The target is a YdhG-like domain-containing protein from Actinomycetota.

Target sequence: MWPPCLATRGWSCQNYVVAKNEVDAYLAGCPQPQRSTLQALRASIKKILPDAEETIYYGVPAYKVEGRGVAGFASFKKHCSYFPMSGSVLVQLPNELAAFVTTKGALQFPIDKPLSHILVKKLIKTRLAEIPSKGR

Starting nanobody sequence, numbered sequentially: EVQLVESGGGVVQPGRSLRLSCAASGFTISDYLMHWVRQAPGKGLEWIGWILTEDETIYNPSLKSLVTISRDDSTNTLYLQMNSLRAEDTAIYYCARELDTEIDIESAYWGKGTLVTVSS

A model of the two together, with the target as the first chain:
């Protein structure tokens, strides 16, 4: 609905004032060290999925590609959790996840140890491979 | 077969507390993300919160000071504790189990609900 400033581009072109992101607000409410740890995870996800819709879905930050959930995360008192948005992703990576506590839908990690970018990439790629590219 | 049976509803006075139960059968409750959801008369569904483990509970921000979700794994039962009830908390309360794919209640298994009426 809304053009940005109609203004002069090129000099002091006003950037769009983007309302504070819901995920920004979620992270601002997290205690340290979870906030920094989850900020690192968010950065990894956004690098892997630059065009994904970032939103709050049932109380947690989540990333959607063409309407399908691909990744999410949350802060808890004693750990952080990564959500693959599928009950079948984590079981496909047993060696990579051997040192972590998992359920079918959540990977727990320490409040002060971000998941590595390589692991996040594997998690996301595994999930993307489950999503049909045509007609789902 | 997956079954969810809510109980504990009824008529309660404003300001009182009430604990709802959701008895689960056909699966182990601790293996799945479980939701509480409510529907007030003439309104849409309102998500209350979910629990995955005793330490992983997330609430609708508008309700988080009023409710507590817990479970008893030995009885395979989910609970919703509600405090300081108000007339606007009158609703049918449902528990739901996710379908193993996404954090989502629209494709979940649902109970039949239990009616809570907050009335003087």
């Amino acid at each position: 609905m809304w053009p940005p400033c109609l203004a002069t581009r090129g000099w002091s072109c006003q950037n769009y004032v983007v309302a504070k992101n819901e995920v920004d607000a979620y992270l601002a409410g997290c205690p340290q060290p979870q906030r920094s740890t989850l900020q690192a995870l968010r950065a990894s996800i956004k690098k892997i999925l630059p065009d994904a819709e970032e939103t709050i879905y049932y109380g947690v930050p989540a990333y959607k590609v063409e309407g399908r959930g691909v990744a999410g995360f949350a802060s808890f008192k004693k750990h952080c959790s990564y959500f693959p948005m599928s009950g079948s992703v984590l079981v496909q990576l047993p060696n990579e996840l051997a040192a972590f506590v998992t359920t079918k839908g959540a990977l727990q990690f320490p409040i002060d140890k971000p998941l590595s970018h390589i692991l996040v990439k594997k998690l996301i790629k595994t999930r993307l491979a489950e999503i049909p590219s045509k007609g789902r | 077969e997956v079954q969810l049976v809510e109980s504990g509803g009824g008529v309660v006075q404003p300001g009182r507390s009430l604990r709802l139960s959701c008895a689960a059968s056909g699966f182990t409750i601790s293996d799945y993300l479980m939701h509480w959801v409510r529907q007030a008369p003439g309104k849409g569904l309102e998500w209350i919160g979910w629990i995955l483990t005793e330490d992983e509970t997330i609430y609708n921000p508008s309700l988080k000071s009023l409710v507590t979700i817990s479970r008893d794994d030995s009885t395979n039962t989910l609970y919703l504790q509600m405090n300081s009830l108000r007339a606007e908390d009158t609703a049918i309360y449902y528990c739901a189990r996710e379908l193993d794919t996404e954090i989502d209640i629209e494709s979940a298994y649902w109970g039949k609900g239990t009616l809570v009426t907050v009335s003087s």

All structures here were modeled, so every effect on binding is a prediction, not a measurement.

## Proline at 58

Proline in place of the nanobody's Ile58 greatly reduced predicted binding. This CDR2 isoleucine had rested against target Gly59, Val60 and Phe76, and the mutant could not be placed reliably on the target. Proline offers less hydrophobic reach, restricts the backbone and lacks an amide hydrogen, so it may have disturbed both the packing and the local fold.

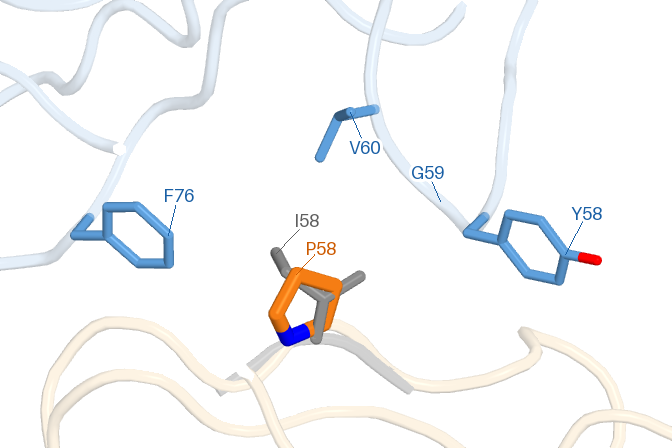
Proline in place of Ile58, overlaid on the parent pose near target Gly59, Val60 and Phe76, with the old side chain gray, the new one orange and target residues blue. Only one of the repeated predictions is pictured each time, with dashes for its possible hydrogen bonds; the text counts only contacts that most of the models share.

## Leucine at 50, threonine at 55

With leucine in place of Trp50 and threonine in place of Asp55, predicted affinity was far lower, and no dependable pose emerged. Trp50 had hydrogen-bonded to the backbone of target Tyr58 and lain against Phe83, whereas Asp55 only grazed target Phe76 and His79. Leucine's side chain cannot form that bond, making it the likelier cause, although the two CDR2 substitutions were not separated.

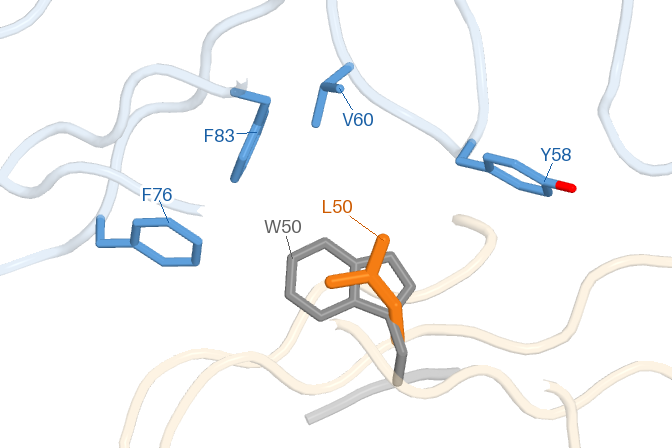
Leucine in place of Trp50, near target Tyr58, Val60, Phe76 and Phe83.

## Glycine at 52, leucine at 103

Glycine in place of Leu52, together with leucine in place of Ile103, was predicted to impair binding. Glycine gave up faint CDR2 contacts with target Phe83, Thr103 and Ala106. In CDR3, Leu103 still met target Phe83 and Met85 but exchanged Tyr58 for Tyr57. The pose moved, and the nanobody's Glu56 lost its packing against target His79 and its hydrogen bond to Ser81. Either substitution could have been responsible.

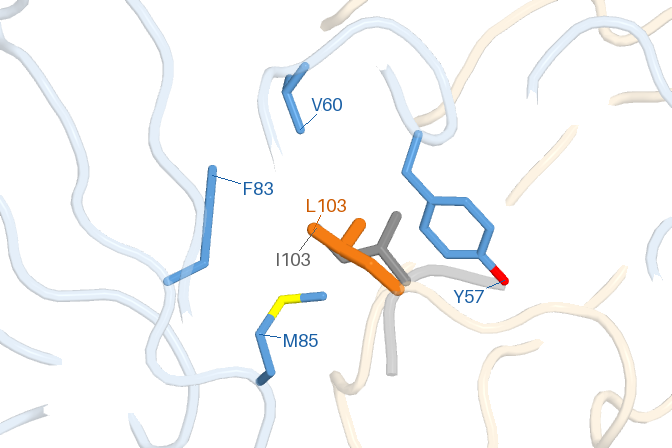
Leucine in place of Ile103, with the parent overlaid on the new pose, near target Tyr57, Phe83 and Met85.

## Glutamate at 105

Predicted binding was reduced by glutamate in place of Ile105. The CDR3 isoleucine had leaned on target Tyr58, while glutamate merely brushed Met85. As the nanobody shifted, Leu52 reached target Ala106, but Ile103 left target Tyr58 and Phe83, and Asp100 lost its backbone hydrogen bond to target Gly87. A carboxylate prefers water and was probably a poor partner for the tyrosine ring.

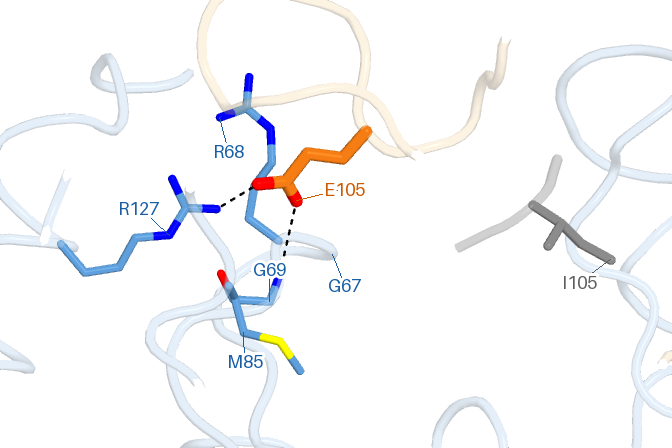
Glutamate in place of Ile105, with the parent overlaid on the new pose, near target Arg68, Met85 and Arg127.

## Leucine at 58

The mutant with leucine in place of Ile58 had lower predicted affinity. Leucine kept contact with target Gly59 and Val60 but missed Phe76. In the altered pose, Ile105 gained a backbone hydrogen bond to target Tyr57, while Ile103 came away from target Tyr58 and Phe83. Leucine and isoleucine are the same size but branch differently, suggesting that shape mattered here as well as hydrophobicity.

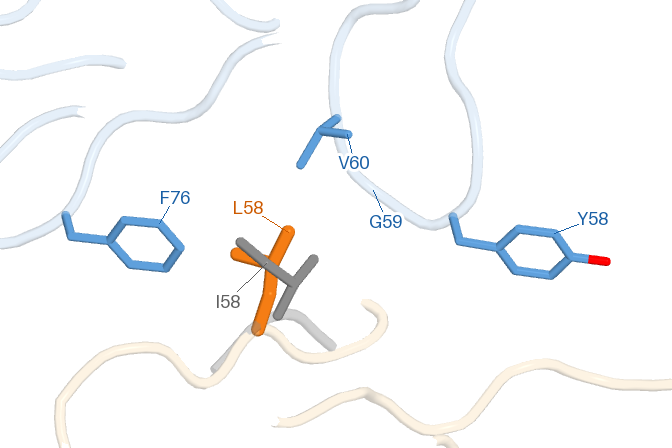
Leucine in place of Ile58, beside target Gly59, Val60 and Phe76.

## Leucine at 56, threonine at 100

Leucine in place of Glu56 and threonine in place of Asp100 were predicted to impair binding severely, leaving the pose uncertain. Glu56 in CDR2 had sat against target Phe76 and His79 and hydrogen-bonded to His79 and Ser81. Asp100 had bonded to target Gly87 through its backbone, which threonine could in principle also do. That points to the lost polar group at 56, without proving it.

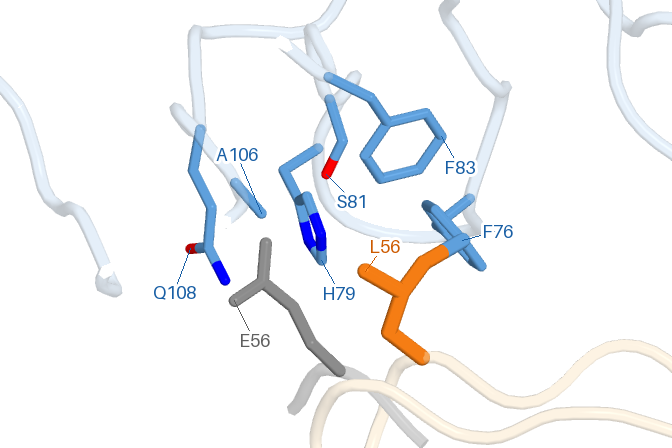
Leucine in place of Glu56, near target Phe76, His79, Ser81 and Gln108.

## Arginine at 103

Arginine in place of Ile103 improved predicted binding. It gave up target Tyr58 but stayed against Phe83 and Met85, adding a backbone-to-backbone hydrogen bond with Met85 and a bond to the backbone of Gly105. Next door, the nanobody's Glu102 settled against target Arg68. Arginine's long aliphatic stem plausibly preserved the packing while its tip supplied hydrogen-bond donors. This mutant became the parent sequence.

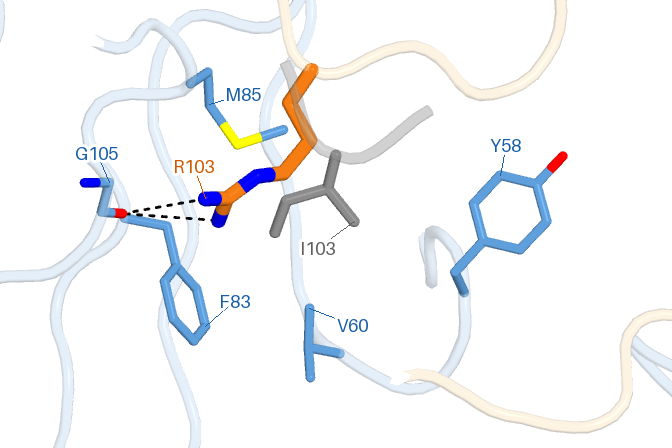
Arginine in place of Ile103, among target Tyr58, Phe83, Met85 and Gly105.

## Lysine at 103

Predicted affinity was lower with lysine in place of Arg103. Lysine kept the interactions with target Met85 and picked up Tyr57, but lost Phe83 and Gly105. The salt bridge from Asp100 to target Lys104 also disappeared, as did the hydrogen bond from Asp104 to target Tyr57. Positive charge alone apparently could not replace arginine's broad, flat guanidinium group.

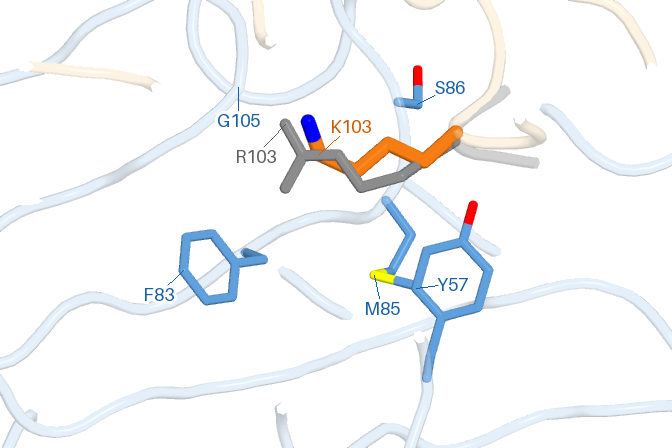
Lysine in place of Arg103, near target Tyr57, Phe83, Met85 and Gly105.

## Glutamine at 32

Glutamine in place of Tyr32 left predicted binding essentially unchanged. Both side chains at this CDR1 position only skimmed target Lys104, so the ring probably contributed little. The nanobody's Asp104 lost its hydrogen bond to target Tyr57 at no evident cost. The parent sequence kept its tyrosine.

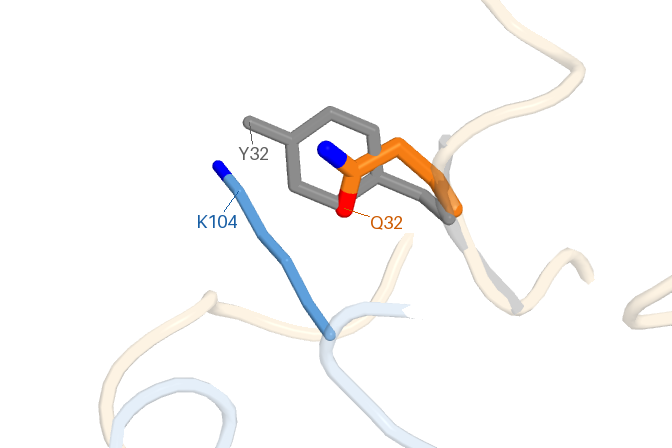
Glutamine in place of Tyr32, with the parent overlaid on the new pose, beside target Lys104.

## Tyrosine at 102, leucine at 103

With tyrosine in place of Glu102 and leucine in place of Arg103, predicted affinity was about the same. Position 102 traded salt bridges with target Arg68 and Arg127 for packing against Met85 and Ser86. Leu103 lay against target Tyr57 and Met85 without arginine's hydrogen bonds, and the nanobody's Asp100 and Asp104 lost polar contacts too. New packing may have offset these losses. Neither substitution was carried forward.

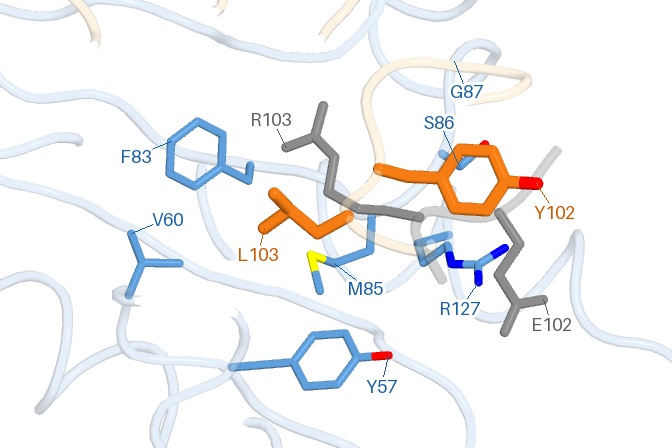
Tyrosine in place of Glu102 and leucine in place of Arg103, near target Tyr57, Met85, Ser86 and Arg127.

## Isoleucine at 103, alanine at 105

Isoleucine in place of Arg103, combined with alanine in place of Ile105, reduced predicted binding. Both new residues touched target Tyr58, and the nanobody's Thr101 and Asp104 gained contacts. However, arginine's hydrogen bonds were gone, along with the Asp100 salt bridge to target Lys104 and the packing of Glu102 against target Arg68. Alanine presumably covered less of the tyrosine, but its share of the effect was unresolved.

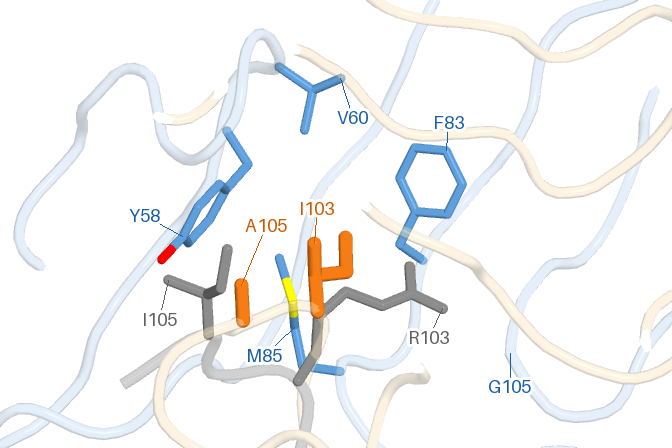
Isoleucine in place of Arg103 and alanine in place of Ile105, near target Tyr58, Phe83 and Met85.

## Tryptophan at 56

Tryptophan in place of Glu56 sharply lowered predicted affinity, and modeling gave no trustworthy complex. In the parent sequence, glutamate fitted against target Phe76 and His79 while hydrogen-bonding to His79, Ser81 and Gln108. The rigid indole was probably too bulky for this site and could not reproduce those bonds.

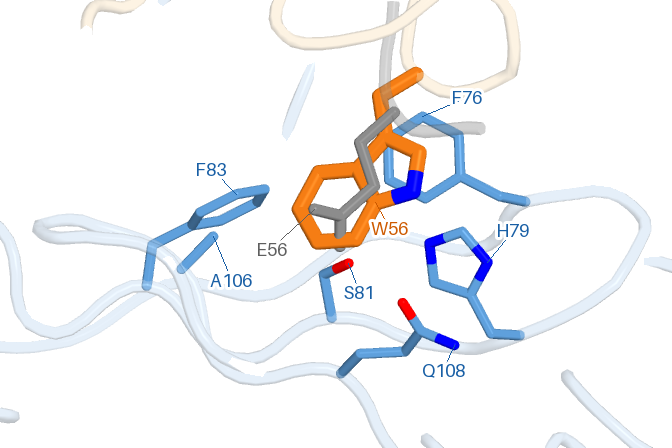
Tryptophan in place of Glu56, among target Phe76, His79, Ser81 and Gln108.

## Glutamine at 56, histidine at 101

Predicted binding was roughly unchanged by glutamine in place of Glu56 and histidine in place of Thr101. Glutamine preserved the packing against target Phe76 and His79 and the hydrogen bond to Ser81, though not those to His79 and Gln108. His101 made a backbone hydrogen bond to target Arg127, which threonine had scarcely reached. Shape and polarity may matter more than charge at 56, unless histidine masked a loss. The parent sequence was retained.

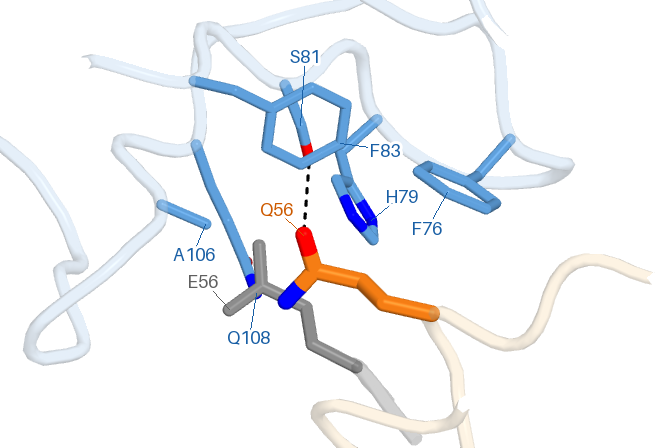
Glutamine in place of Glu56, near target Phe76, His79, Ser81 and Gln108.

## Phenylalanine at 33, asparagine at 101

Phenylalanine in place of Leu33 and asparagine in place of Thr101 were predicted to improve binding. Leu33 in CDR1 had made no consistent contact, whereas phenylalanine reached target Phe83 and Gly105. Position 101 remained peripheral. The pose shifted, bringing Trp110 onto target Trp2, taking His35 off target Tyr58 and breaking the bond from Asp104 to target Tyr57. Aromatic packing is a plausible explanation, though it was not tested alone. Both substitutions entered the parent sequence.

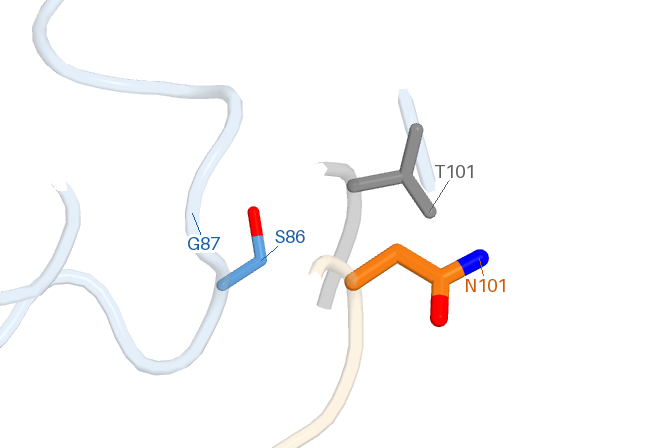
Asparagine in place of Thr101, beside target Ser86 and Gly87.

## Leucine at 105

Predicted affinity was higher with leucine in place of Ile105. Isoleucine had touched target Trp11 and Tyr58, while leucine engaged only Tyr58. The nanobody moved, with His35 returning to that tyrosine and Trp110 leaving target Trp2. Leucine's branching may have allowed a better fit around target Tyr58 that outweighed the lost contacts. The substitution was kept.

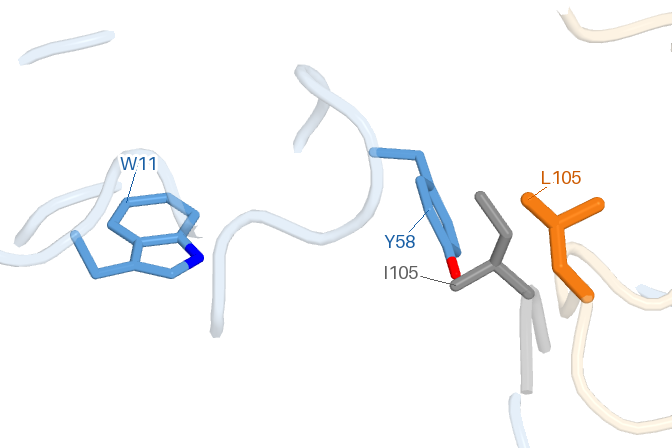
Leucine in place of Ile105, with target Trp11 and Tyr58.

## Serine at 53, tyrosine at 102

Serine in place of Thr53, paired with tyrosine in place of Glu102, reduced predicted binding. Serine lost threonine's marginal contacts with target Thr103 and Gln108, and position 102 only grazed target Met85 and Ser86 before and after. These local changes explain little. The cost may have come from a shift in pose, which separated Trp50 from target Val60 and broke the hydrogen bond from Glu56 to target Gln108.

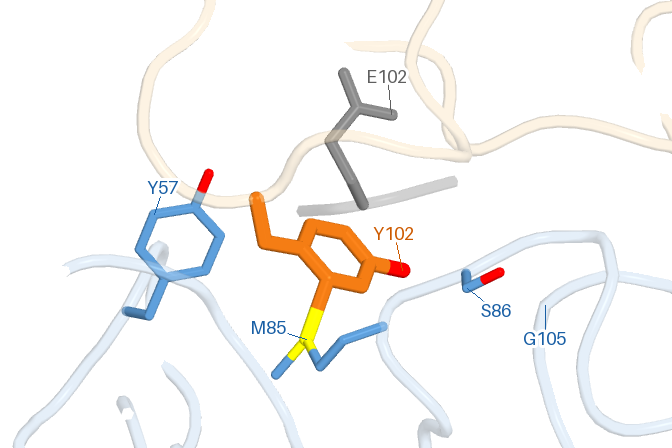
Tyrosine in place of Glu102, near target Tyr57, Met85 and Ser86.

## Isoleucine at 57 and 103

The mutant with isoleucine in place of both Thr57 and Arg103 showed improved predicted binding and was adopted. Either residue at 57 lightly touched target Phe76. Arg103, by now without its earlier hydrogen bonds, had met only target Met85, whereas isoleucine contacted Tyr58, Phe83 and Met85. Glu102 and Asp104 gained packing against target Met85 and Tyr57, respectively, although Trp50 lost target Val60. The preference at 103 may have changed with the surrounding sequence, but a contribution from Ile57 could not be excluded.

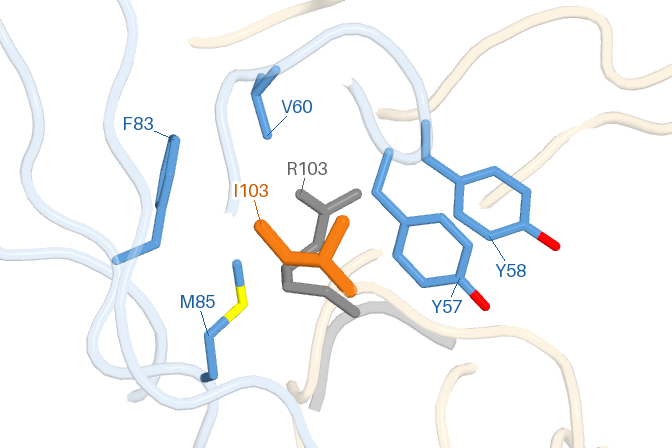
Isoleucine in place of Arg103, among target Tyr57, Tyr58, Phe83 and Met85.

## What the predictions favor

That mutant was the best design overall, with a confidently modeled interface and far higher predicted affinity than the start. It differed from the starting sequence by Phe33, Ile57, Asn101 and Leu105.

Final nanobody sequence: EVQLVESGGGVVQPGRSLRLSCAASGFTISDYFMHWVRQAPGKGLEWIGWILTEDEIIYNPSLKSLVTISRDDSTNTLYLQMNSLRAEDTAIYYCARELDNEIDLESAYWGKGTLVTVSS

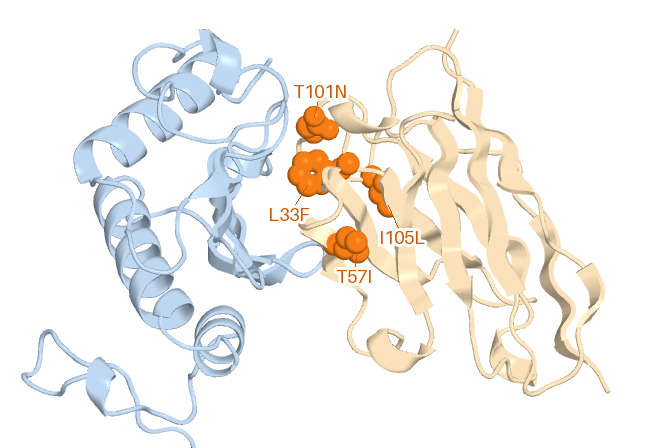
The final complex, with the target pale blue, the nanobody pale orange and side chains that differ from the start as orange spheres.

The predictions favor a binder that covers target Tyr58, Phe83 and Met85 with well-fitted aromatic and aliphatic side chains. In the best design, His35, Trp47 and Leu105 surrounded target Tyr58, Trp50 bonded to its backbone and joined Phe33 against target Phe83, and Ile103 spanned the patch. Position 103 suits isoleucine or arginine, depending on context. Leucine is preferred at binder position 105, and isoleucine at 58, where it reached target Phe76.

Around this core, the models favor polar partners. Binder position 56 calls for glutamate, or possibly glutamine, facing target His79, Ser81 and Gln108. Acidic residues at 31 and 102 complemented target Lys104 and the Arg68 and Arg127 pair, respectively, while Asp104 bonded to target Tyr57 and the CDR3 backbone at 100 and 101 paired with target Gly87 and Ser86.

In the binder, the predictions argue against proline or leucine at 58, a large hydrophobic residue at 56, lysine at 103, glutamate at 105 and probably the removal of Trp50.